The target was a PIN domain-containing protein from Cellulomonas.

Target sequence: MNEHRYLLDANVLTRLTADQRASAFVSARCRVTAEVMNEVRGLPDRSVIARIELSTDARTLGRLREVMASVVPGDQSLVDLYRNKGCADPVIVAAALAAEDGQDQLWQTQWHIVSDDKAVRAMASTFGISWISRRDLVALIEEGDLARSPSVGDRHDFAAGP

Starting nanobody (VHH), numbered sequentially along the chain as is the target: QVQLVESVGGLVQPGDSLRLSCAASGPTSLIRNMAWFRQVPGKEREFVSHISDIGFTDYADSVEGRFTISRDSAKRTVYLQMNTLAPEDTAAYYCAASPPGRGGNDAPKFYASWGQGTLVTVSS

Modelled complex:
Amino acid sequence: MNEHRYLLDANVLTRLTADQRASAFVSARCRVTAEVMNEVRGLPDRSVIARIELSTDARTLGRLREVMASVVPGDQSLVDLYRNKGCADPVIVAAALAAEDGQDQLWQTQWHIVSDDKAVRAMASTFGISWISRRDLVALIEEGDLARSPSVGDRHDFAAGP
Amino acid sequence: QVQLVESVGGLVQPGDSLRLSCAASGPTSLIRNMAWFRQVPGKEREFVSHISDIGFTDYADSVEGRFTISRDSAKRTVYLQMNTLAPEDTAAYYCAASPPGRGGNDAPKFYASWGQGTLVTVSS
């Protein structure tokens, strides 16, 4: 019943190796927003990442208004934030909120933002969105690669090696 | 319906270590993540450490490297190992638990269950 999914910020995504970005774990469990896709447009293997892009839908846009309103606008305005196209920090939090909003109550997926950035983490915490580090994600990728090897036939022949 | 009971705290000297425990009772399905917070009189509760149901840990900057959170295999008891204690660590320490679903790591408003608190005093 409880499933874990991961939204990667651009810095985390670029710090993975190409093999990690192409891994079965990332393909199945990780997503990126359109804004993150734009920030990483220079990556040579961008087409692999395009397959895990999460569509921006009306629910995400609705949540983005809430997240943007929570930014202390002191000397800032929505015009200043809008000028900064590809401002991925608020959008990644909004996308996680929207993803959790659309869930069936019987099937709960917990979304985690993967970020080492303290400002991203603080914003996520304000809205009750969990976060993990890049190092935690790499550990999950490595565990997933090992787990992906075994099948019934392969397990008998040593599919569980290091 | 989740109840949390902290171990007895204590009075210690600077540089000492102390280990707190917190035992949860009630339905296991309502206990997902567990955390420690602390409070100095007259101040808001401050995040100390968090451990998720899948073993991810986080620490406040003020305690990272000195404190270690852990959880038993049944995921019903959480521990806080506090090393190199300083007078600044003097506070009431509270155990907290969150149910399944949405939860911020360090945000107290997303924790549904709280212990009564246990006093840790680090004398000068």
């Amino acid at each position: 019943m409880n499933e874990h999914r991961y939204l990667l910020d651009a810095n985390v995504l670029t710090r993975l190796t190409a093999d990690q970005r192409a891994s079965a774990f990332v393909s199945a469990r990780c997503r990126v927003t359109a804004e993150v896709m734009n920030e990483v447009r220079g990556l040579p293997d961008r087409s692999v990442i395009a397959r895990i892009e999460l569509s921006t839908d009306a629910r995400t846009l609705g949540r983005l208004r809430e997240v943007m309103a929570s930014v202390v606008p002191g000397d800032q305005s929505l015009v200043d934030l809008y000028r900064n196209k590809g401002c991925a920090d608020p959008v990644i939090v909004a996308a996680a909120l929207a993803a959790e909003d659309g869930q069936d109550q019987l099937w709960q997926t917990q979304w985690h933002i993967v970020s080492d950035d303290k400002a991203v983490r603080a914003m996520a915490s304000t809205f009750g969105i969990s976060w993990i580090s890049r190092r935690d994600l790499v550990a999950l990728i490595e565990e997933g690669d090992l787990a992906r090897s075994p099948s019934v036939g392969d397990r008998h022949d040593f599919a569980a090696g290091p | 319906q989740v109840q949390l009971v902290e171990s007895v705290g204590g009075l210690v000297q600077p540089g000492d270590s102390l280990r707190l425990s917190c035992a949860a009772s009630g339905p296991t399905s309502l206990i997902r993540n567990m955390a420690w917070f602390r409070q100095v009189p007259g101040k808001e509760r401050e995040f100390v450490s968090h451990i998720s149901d899948i073993g991810f840990t986080d620490y406040a900057d003020s305690v990272e490297g000195r404190f270690t959170i852990s959880r038993d295999s049944a995921k019903r008891t959480v521990y806080l190992q506090m090393n190199t204690l300083a007078p600044e660590d003097t506070a009431a320490y509270y155990c907290a638990a969150s149910p399944p679903g949405r939860g911020g790591n360090d945000a107290p408003k997303f924790y549904a269950s709280w212990g009564q608190g246990t006093l840790v005093t680090v004398s000068s």

All structures and binding effects described here were computed, not measured.

## Step 1: P100N/G101L

The first mutations, P100N/G101L, fell in the binder's CDR3, where P100 grazed target N2 and Q108, and G101 lay at the edge of target Q110. The variant ranked far lower than the starting design, which remained the current lead. It could not be placed reliably on the target. Proline restricts a backbone and glycine permits unusual turns, so replacing both may have reshaped the loop.

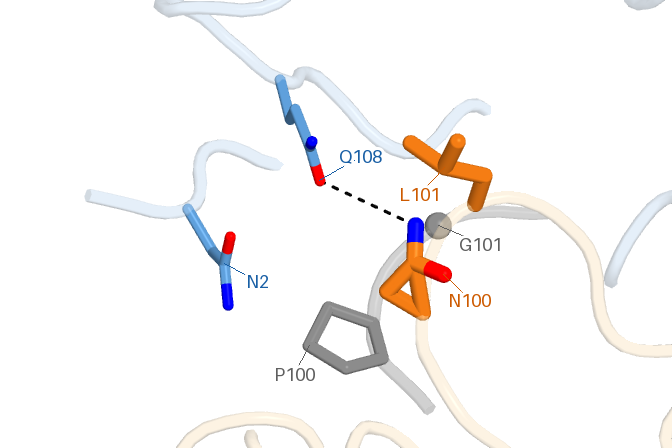
P100N/G101L near target N2 and Q108, with old side chains in gray, new ones in orange and target residues in blue. Only one of the repeated predictions is pictured each time, with dashes for its possible hydrogen bonds; the text goes by what most predictions agree on, which may be fewer bonds.

## Step 2: R32G/D53Y

R32G/D53Y replaced charged binder residues that made only light contact, R32 in CDR1 with target N2 and D53 in CDR2 with target H4. The predicted effect was negative, and the pair was dropped. No dependable binding geometry emerged, and the sparse original contacts did not explain the loss.

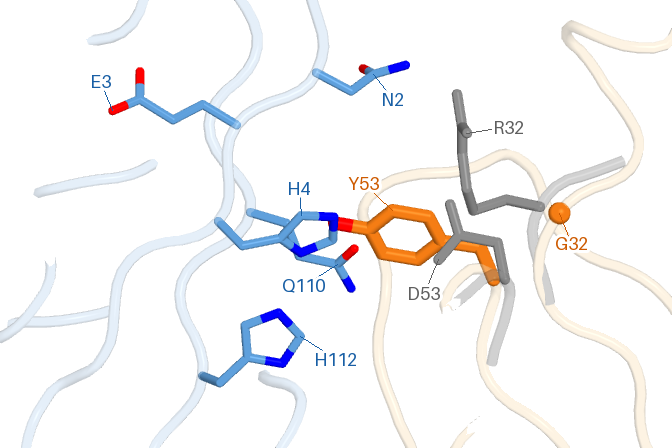
R32G/D53Y overlaid on the earlier pose, beside target N2, H4 and Q110.

## Step 3: D106H/F110S

In CDR3, D106H/F110S changed an aspartate hydrogen-bonded to target S125 and a phenylalanine resting against target F127 and G128. This variant came out far behind in the prediction, with its position on the target uncertain. Serine probably could not replace the ring's nonpolar packing, although the histidine may also have contributed.

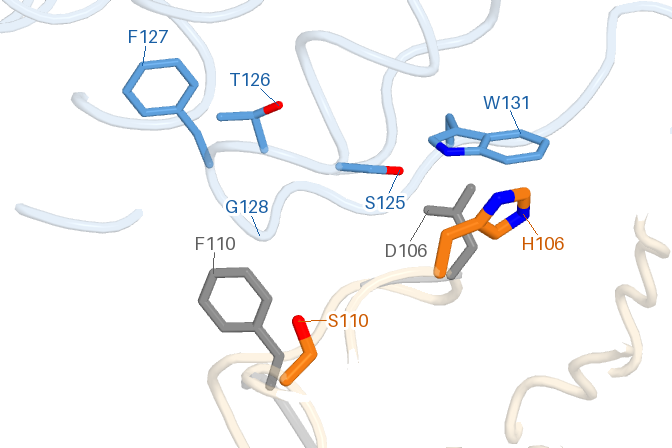
D106H/F110S superimposed on the earlier pose, with target S125, F127 and G128.

## Step 4: S52L/D53E

S52L/D53E enlarged neighboring CDR2 side chains. Binder S52 had no consistent target contact, and D53 only brushed target H4. The variant ranked far higher and became the current lead, carrying both mutations forward.

L52 lightly touched target H112, S130, W131 and I132, while E53 just reached target N2, H4 and Q110. Elsewhere, binder D58 gained a salt bridge to target R121, and binder F56 and N105 gained packing against target A139 and S130, respectively. The longer side chains may have settled CDR2 against the target's strands and adjoining loop, but their separate contributions were not resolved.

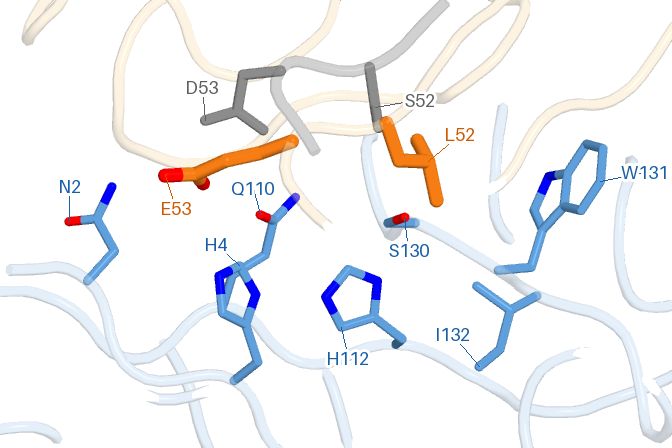
S52L/D53E with target N2, H4, H112, W131 and I132.

## Step 5: L52T/G104T

L52T/G104T put threonine in place of the new leucine, loosely in contact with target H112 and S130 through I132, and of a CDR3 glycine that skimmed target S125, G128 and I129. The predicted effect was strongly negative, and no reliable complex was obtained. Threonine branches close to the backbone, so it may have crowded position 104 while lacking leucine's reach at 52.

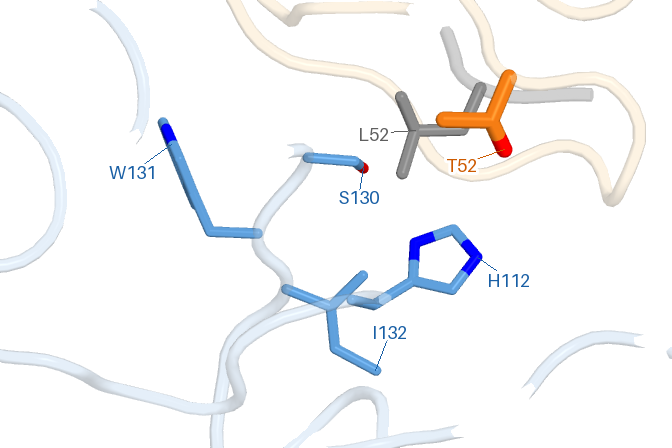
L52T beside target H112, S130, W131 and I132.

## Step 6: F56Q/G103W

Before F56Q/G103W, the CDR2 residue F56 lay against target helix residues D136, A139 and L140, and G103 in CDR3 shared a backbone-to-backbone hydrogen bond with target G128. The mutations were predicted to destabilize the complex greatly, and the binder's placement became unclear. Plausibly, glutamine suited the helical patch poorly, or tryptophan could not fit where the backbones met.

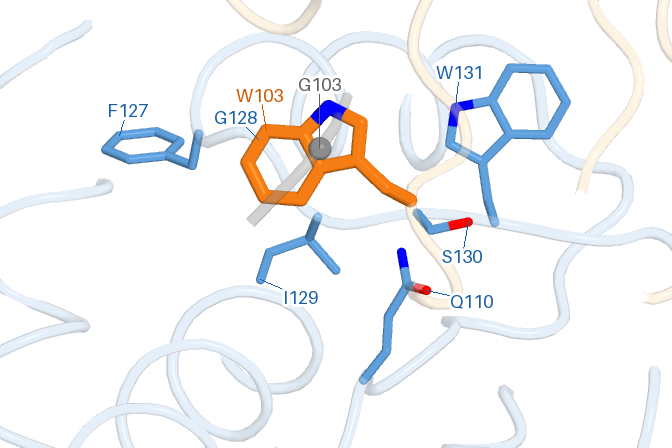
G103W laid onto the earlier pose, with target F127, G128, I129 and S130.

## Step 7: D106H/A107G

D106H/A107G altered CDR3 residues that both engaged target S125, D106 by a hydrogen bond and A107 by packing. The variant ranked lower than the current lead.

H106 packed against target W131 in place of that hydrogen bond, and G107 scarcely met target S125. Hydrogen bonds formed from binder E53 to target H4 and from the binder's G101 backbone to target Q108. However, binder R32 lost its hydrogen bond to target Q110, and binder D58 and R102 lost salt bridges to target R121 and E100, respectively. The losses apparently outweighed the gains.

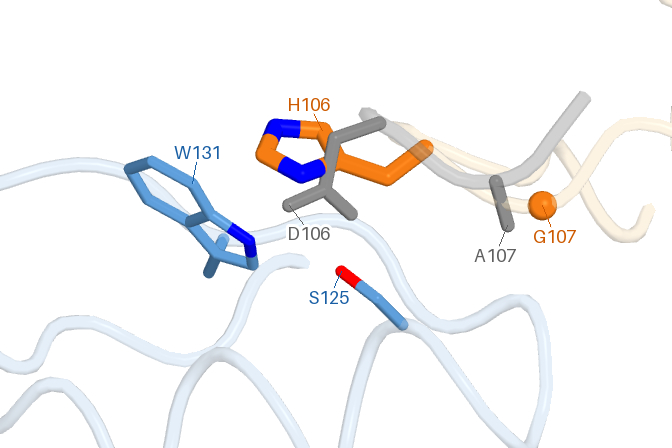
D106H/A107G next to target S125 and W131.

## Step 8: L52K/G101F

L52K/G101F changed lightly engaged binder residues, L52 near target H112 and S130 through I132, and G101 near target Q108 and Q110. The pair came out behind in the prediction.

K52 hydrogen-bonded to target S130 and the W131 backbone and leaned on I132, whereas F101 made only glancing contacts. Binder R32 lost its hold on target Q110, as did binder F56 on target A139. Those losses, or the cost of partly burying a charge, may have outweighed the new bonds.

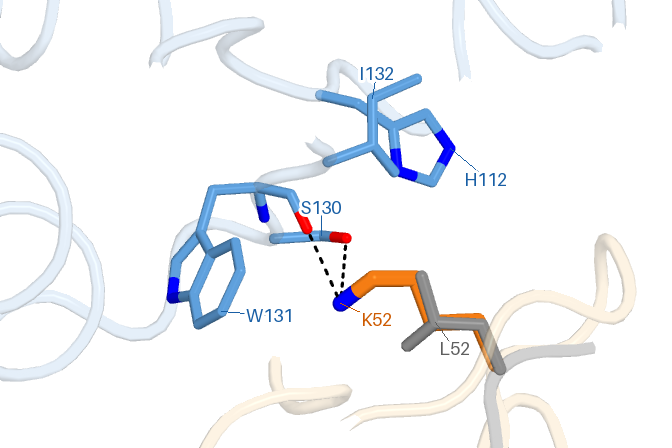
L52K among target H112, S130, W131 and I132.

## Step 9: F56L/G104Y

F56L/G104Y removed the CDR2 ring that covered target D136, A139 and L140, and added a ring where G104 passed close to target S125, G128 and I129. The variant ranked far lower and had no well-defined binding mode. Leucine preserved hydrophobicity, suggesting that ring shape mattered at 56, that tyrosine was too bulky at 104, or both.

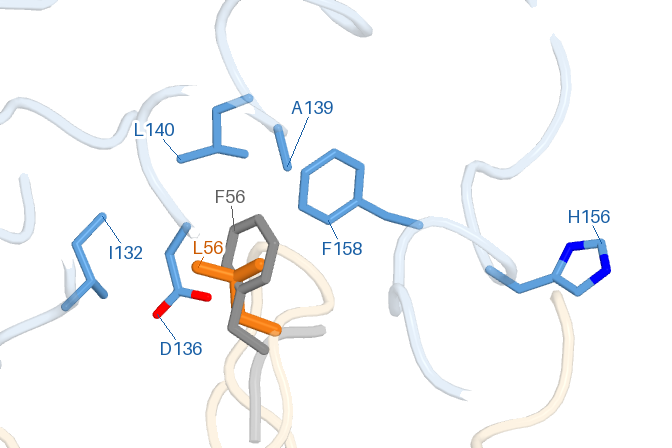
F56L with target I132, D136, A139 and L140.

## Step 10: I54L/R102L

I54L/R102L replaced a CDR2 isoleucine packed against target H4 and H112, together with a CDR3 arginine. That arginine formed salt bridges to target E100 and D101 and lay along L97 and G128, despite the like charge of target R63 nearby. The predicted effect was strongly negative.

L54 retained packing only with target H4, L102 offered just a hydrogen bond from its backbone to target Q110, and binder F56 lost its packing on target A139. Removing the charge that complemented the acidic patch was a likely cost, though it was not tested alone.

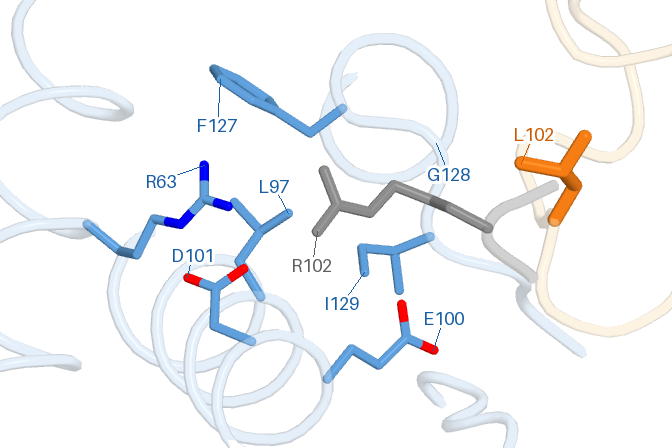
R102L near target R63, L97, E100 and D101.

## Step 11: R102H/D106S

R102H/D106S exchanged the same arginine, paired with target E100 and D101, and the aspartate bonded to target S125. In the prediction, this variant fell far behind the current lead. S106 preserved the hydrogen bond, but H102 merely grazed target Q110 and G128. This again pointed to the missing salt bridges, since histidine is shorter than arginine and mostly uncharged.

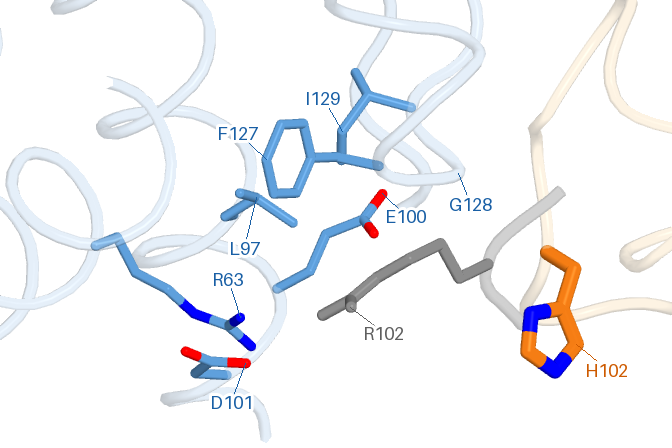
R102H with target E100, D101 and G128.

## Step 12: N33L/P100T

N33L/P100T involved peripheral binder residues: N33 in CDR1 brushed target Q110, and P100 had no persistent partner. The mutations were predicted to destabilize the complex.

The binder shifted, bringing L33 just within reach of target F158 and T100 near target Q108. Binder I31 and M34 packed against target F158, and binder E53 gained a hydrogen bond to target H4, while binder R32 lost its bond to target Q110. The contacts offered no clear explanation, although losing proline may have loosened CDR3.

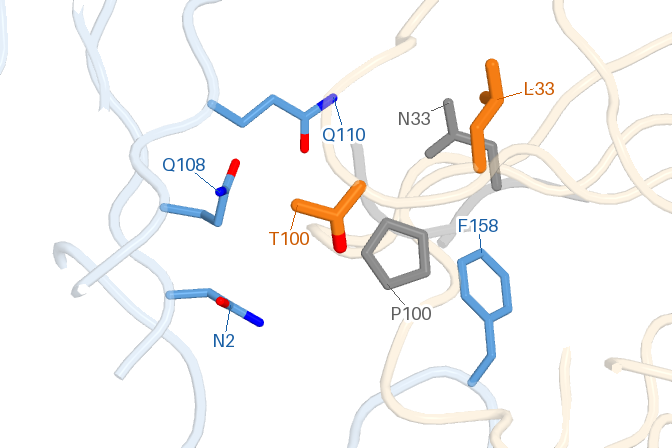
N33L/P100T beside target N2, Q108, Q110 and F158.

## Step 13: G101L/G104I

G101L/G104I added hydrophobic side chains to CDR3 glycines, G101 bordering target Q108 and Q110 and G104 bordering target S125, G128 and I129. The variant ranked much lower.

L101 and I104 did pack, against target Q108 and G128 respectively, but the hydrogen bonds from binder R32 to target Q110 and from binder N105 to target S130 disappeared. The glycines probably allowed a loop shape that was worth more than the added packing.

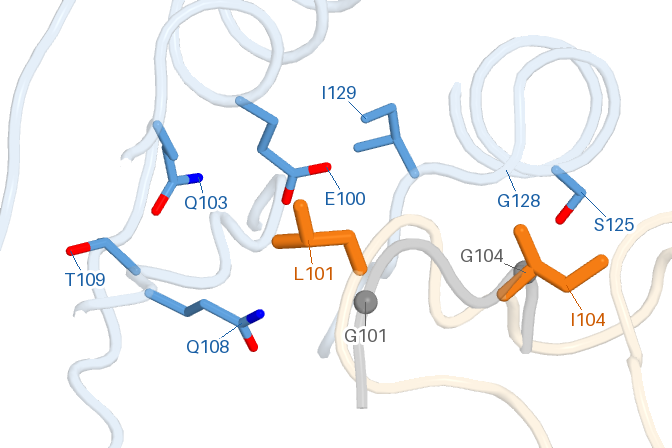
G101L/G104I with target Q108, S125, G128 and I129.

## Step 14: R32K/R102Y

R32K/R102Y substituted binder R32, which both packed against and hydrogen-bonded to target Q110, and binder R102, the partner of target E100 and D101. A large negative effect was predicted, with no trustworthy placement of the binder. Tyrosine cannot form salt bridges, and lysine may not have reproduced arginine's hydrogen-bonding geometry despite keeping its charge.

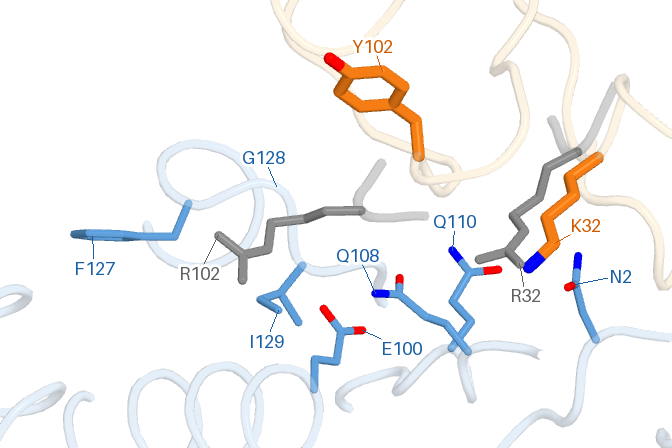
R32K/R102Y overlaid on the earlier pose, near target E100, Q110 and G128.

## Step 15: G101L/N105W

G101L/N105W changed the glycine beside target Q108 and Q110 and a CDR3 asparagine that lay against target S130 and W131, hydrogen-bonding to the former and to the backbone of the latter. The pair was predicted to destabilize the complex markedly.

In a shifted pose, L101 met target E100, and W105 kept the packing without the hydrogen bonds. Binder E53 and R102 gained hydrogen bonds to target H4 and the L97 backbone, but binder R32 and D58 lost their links to target Q110 and R121. Extra bulk in CDR3 may have displaced the binder.

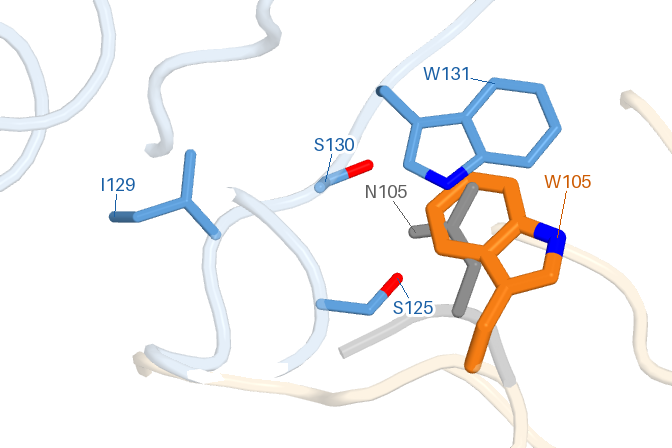
N105W against target S125, I129, S130 and W131.

## Step 16: D58Y/A107V

D58Y/A107V replaced a CDR2 aspartate, salt-bridged to target R121 and resting on target W131, and the CDR3 alanine against target S125. The variant came out ahead in the prediction, and both mutations entered the current lead.

Y58 packed against target W131 and I132 and hydrogen-bonded to target D136 and the S133 backbone, while V107 stayed on target S125. Binder E53 gained a hydrogen bond to target H4, and binder N105 traded its bond to target S130 for packing on S125. The salt bridges to target R121 and E100 were lost, as was binder R32's packing on target Q110. Tyrosine's combination of ring and hydroxyl plausibly more than compensated, though valine may have shared in the gain.

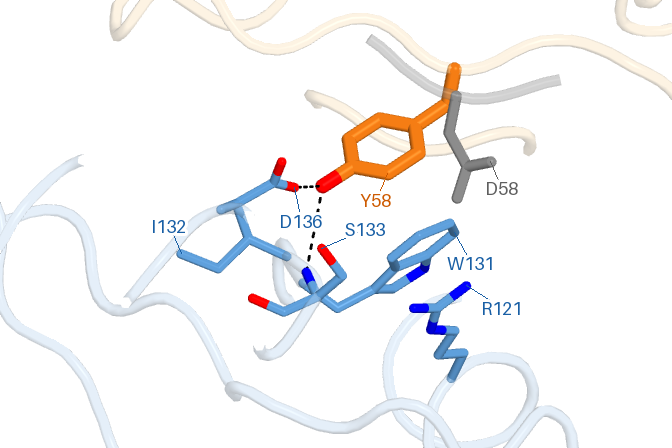
D58Y with target R121, W131, I132, S133 and D136.

## Step 17: R32T/N105I

R32T/N105I was made in a lead where binder R32 now rested against target N2 and binder N105 against target S125. The variant ranked lower and was not kept. T32 maintained only faint contact with target N2, and I105 packed against target S130 and W131. Shorter reach at 32 or lost polarity at 105 could have been responsible.

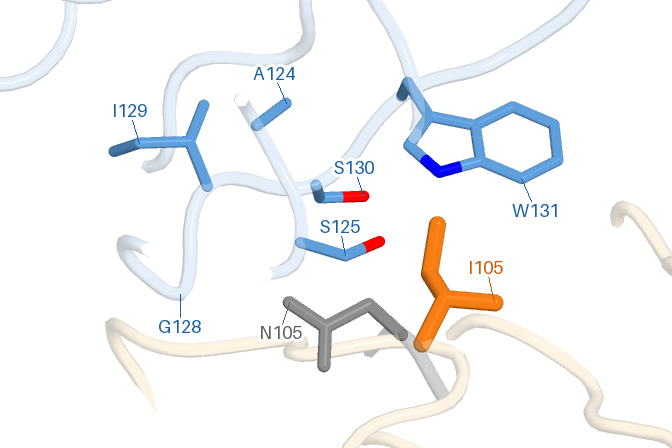
N105I near target S125, S130 and W131.

## Final design

The best design came from step 16, carried S52L/D53E/D58Y/A107V, and ranked far higher than the start, with a confidently predicted interface.

Final sequence: QVQLVESVGGLVQPGDSLRLSCAASGPTSLIRNMAWFRQVPGKEREFVSHILEIGFTYYADSVEGRFTISRDSAKRTVYLQMNTLAPEDTAAYYCAASPPGRGGNDVPKFYASWGQGTLVTVSS

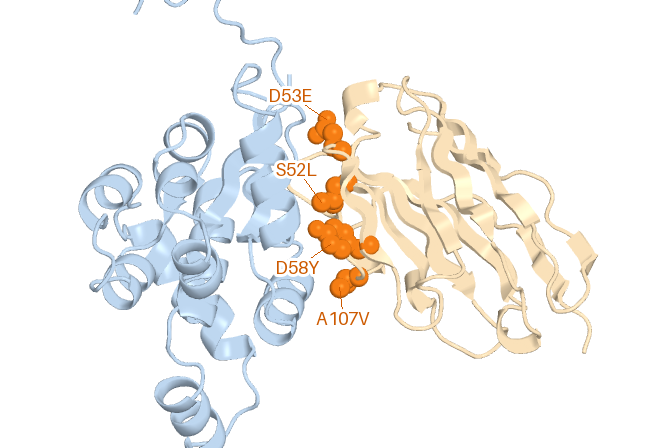
The whole final complex, with the target in pale blue, the binder in pale orange and side chains differing from the start as orange spheres.

The predictions favored a binder whose CDR2 spanned the target's strands and the region from W131 to L140. This meant leucine at binder position 52, glutamate at 53 hydrogen-bonding to target N2 and H4, and isoleucine at 54 against target H4, Y6 and H112. Aromatic side chains completed the surface, with F56 on target D136 and L140, and Y58 combining packing on target W131 and I132 with hydrogen bonds.

In CDR3, the favored arrangement gathered polar N105, the hydrogen-bond acceptor D106 and small hydrophobic V107 around target S125, with aromatic F110 over target T126 through G128. Arginine was preferred at binder position 32, which ended against target N2, and at 102, although the latter's salt bridges in earlier leads were not among the final contacts.

The changes to avoid, by these predictions, were added bulk at binder glycines 101, 103 and 104, replacement of P100 or either arginine, hydrophobic residues at 105, and removal of the rings at 56 and 110. Because mutations were always tested in pairs, each single-position preference remained an inference.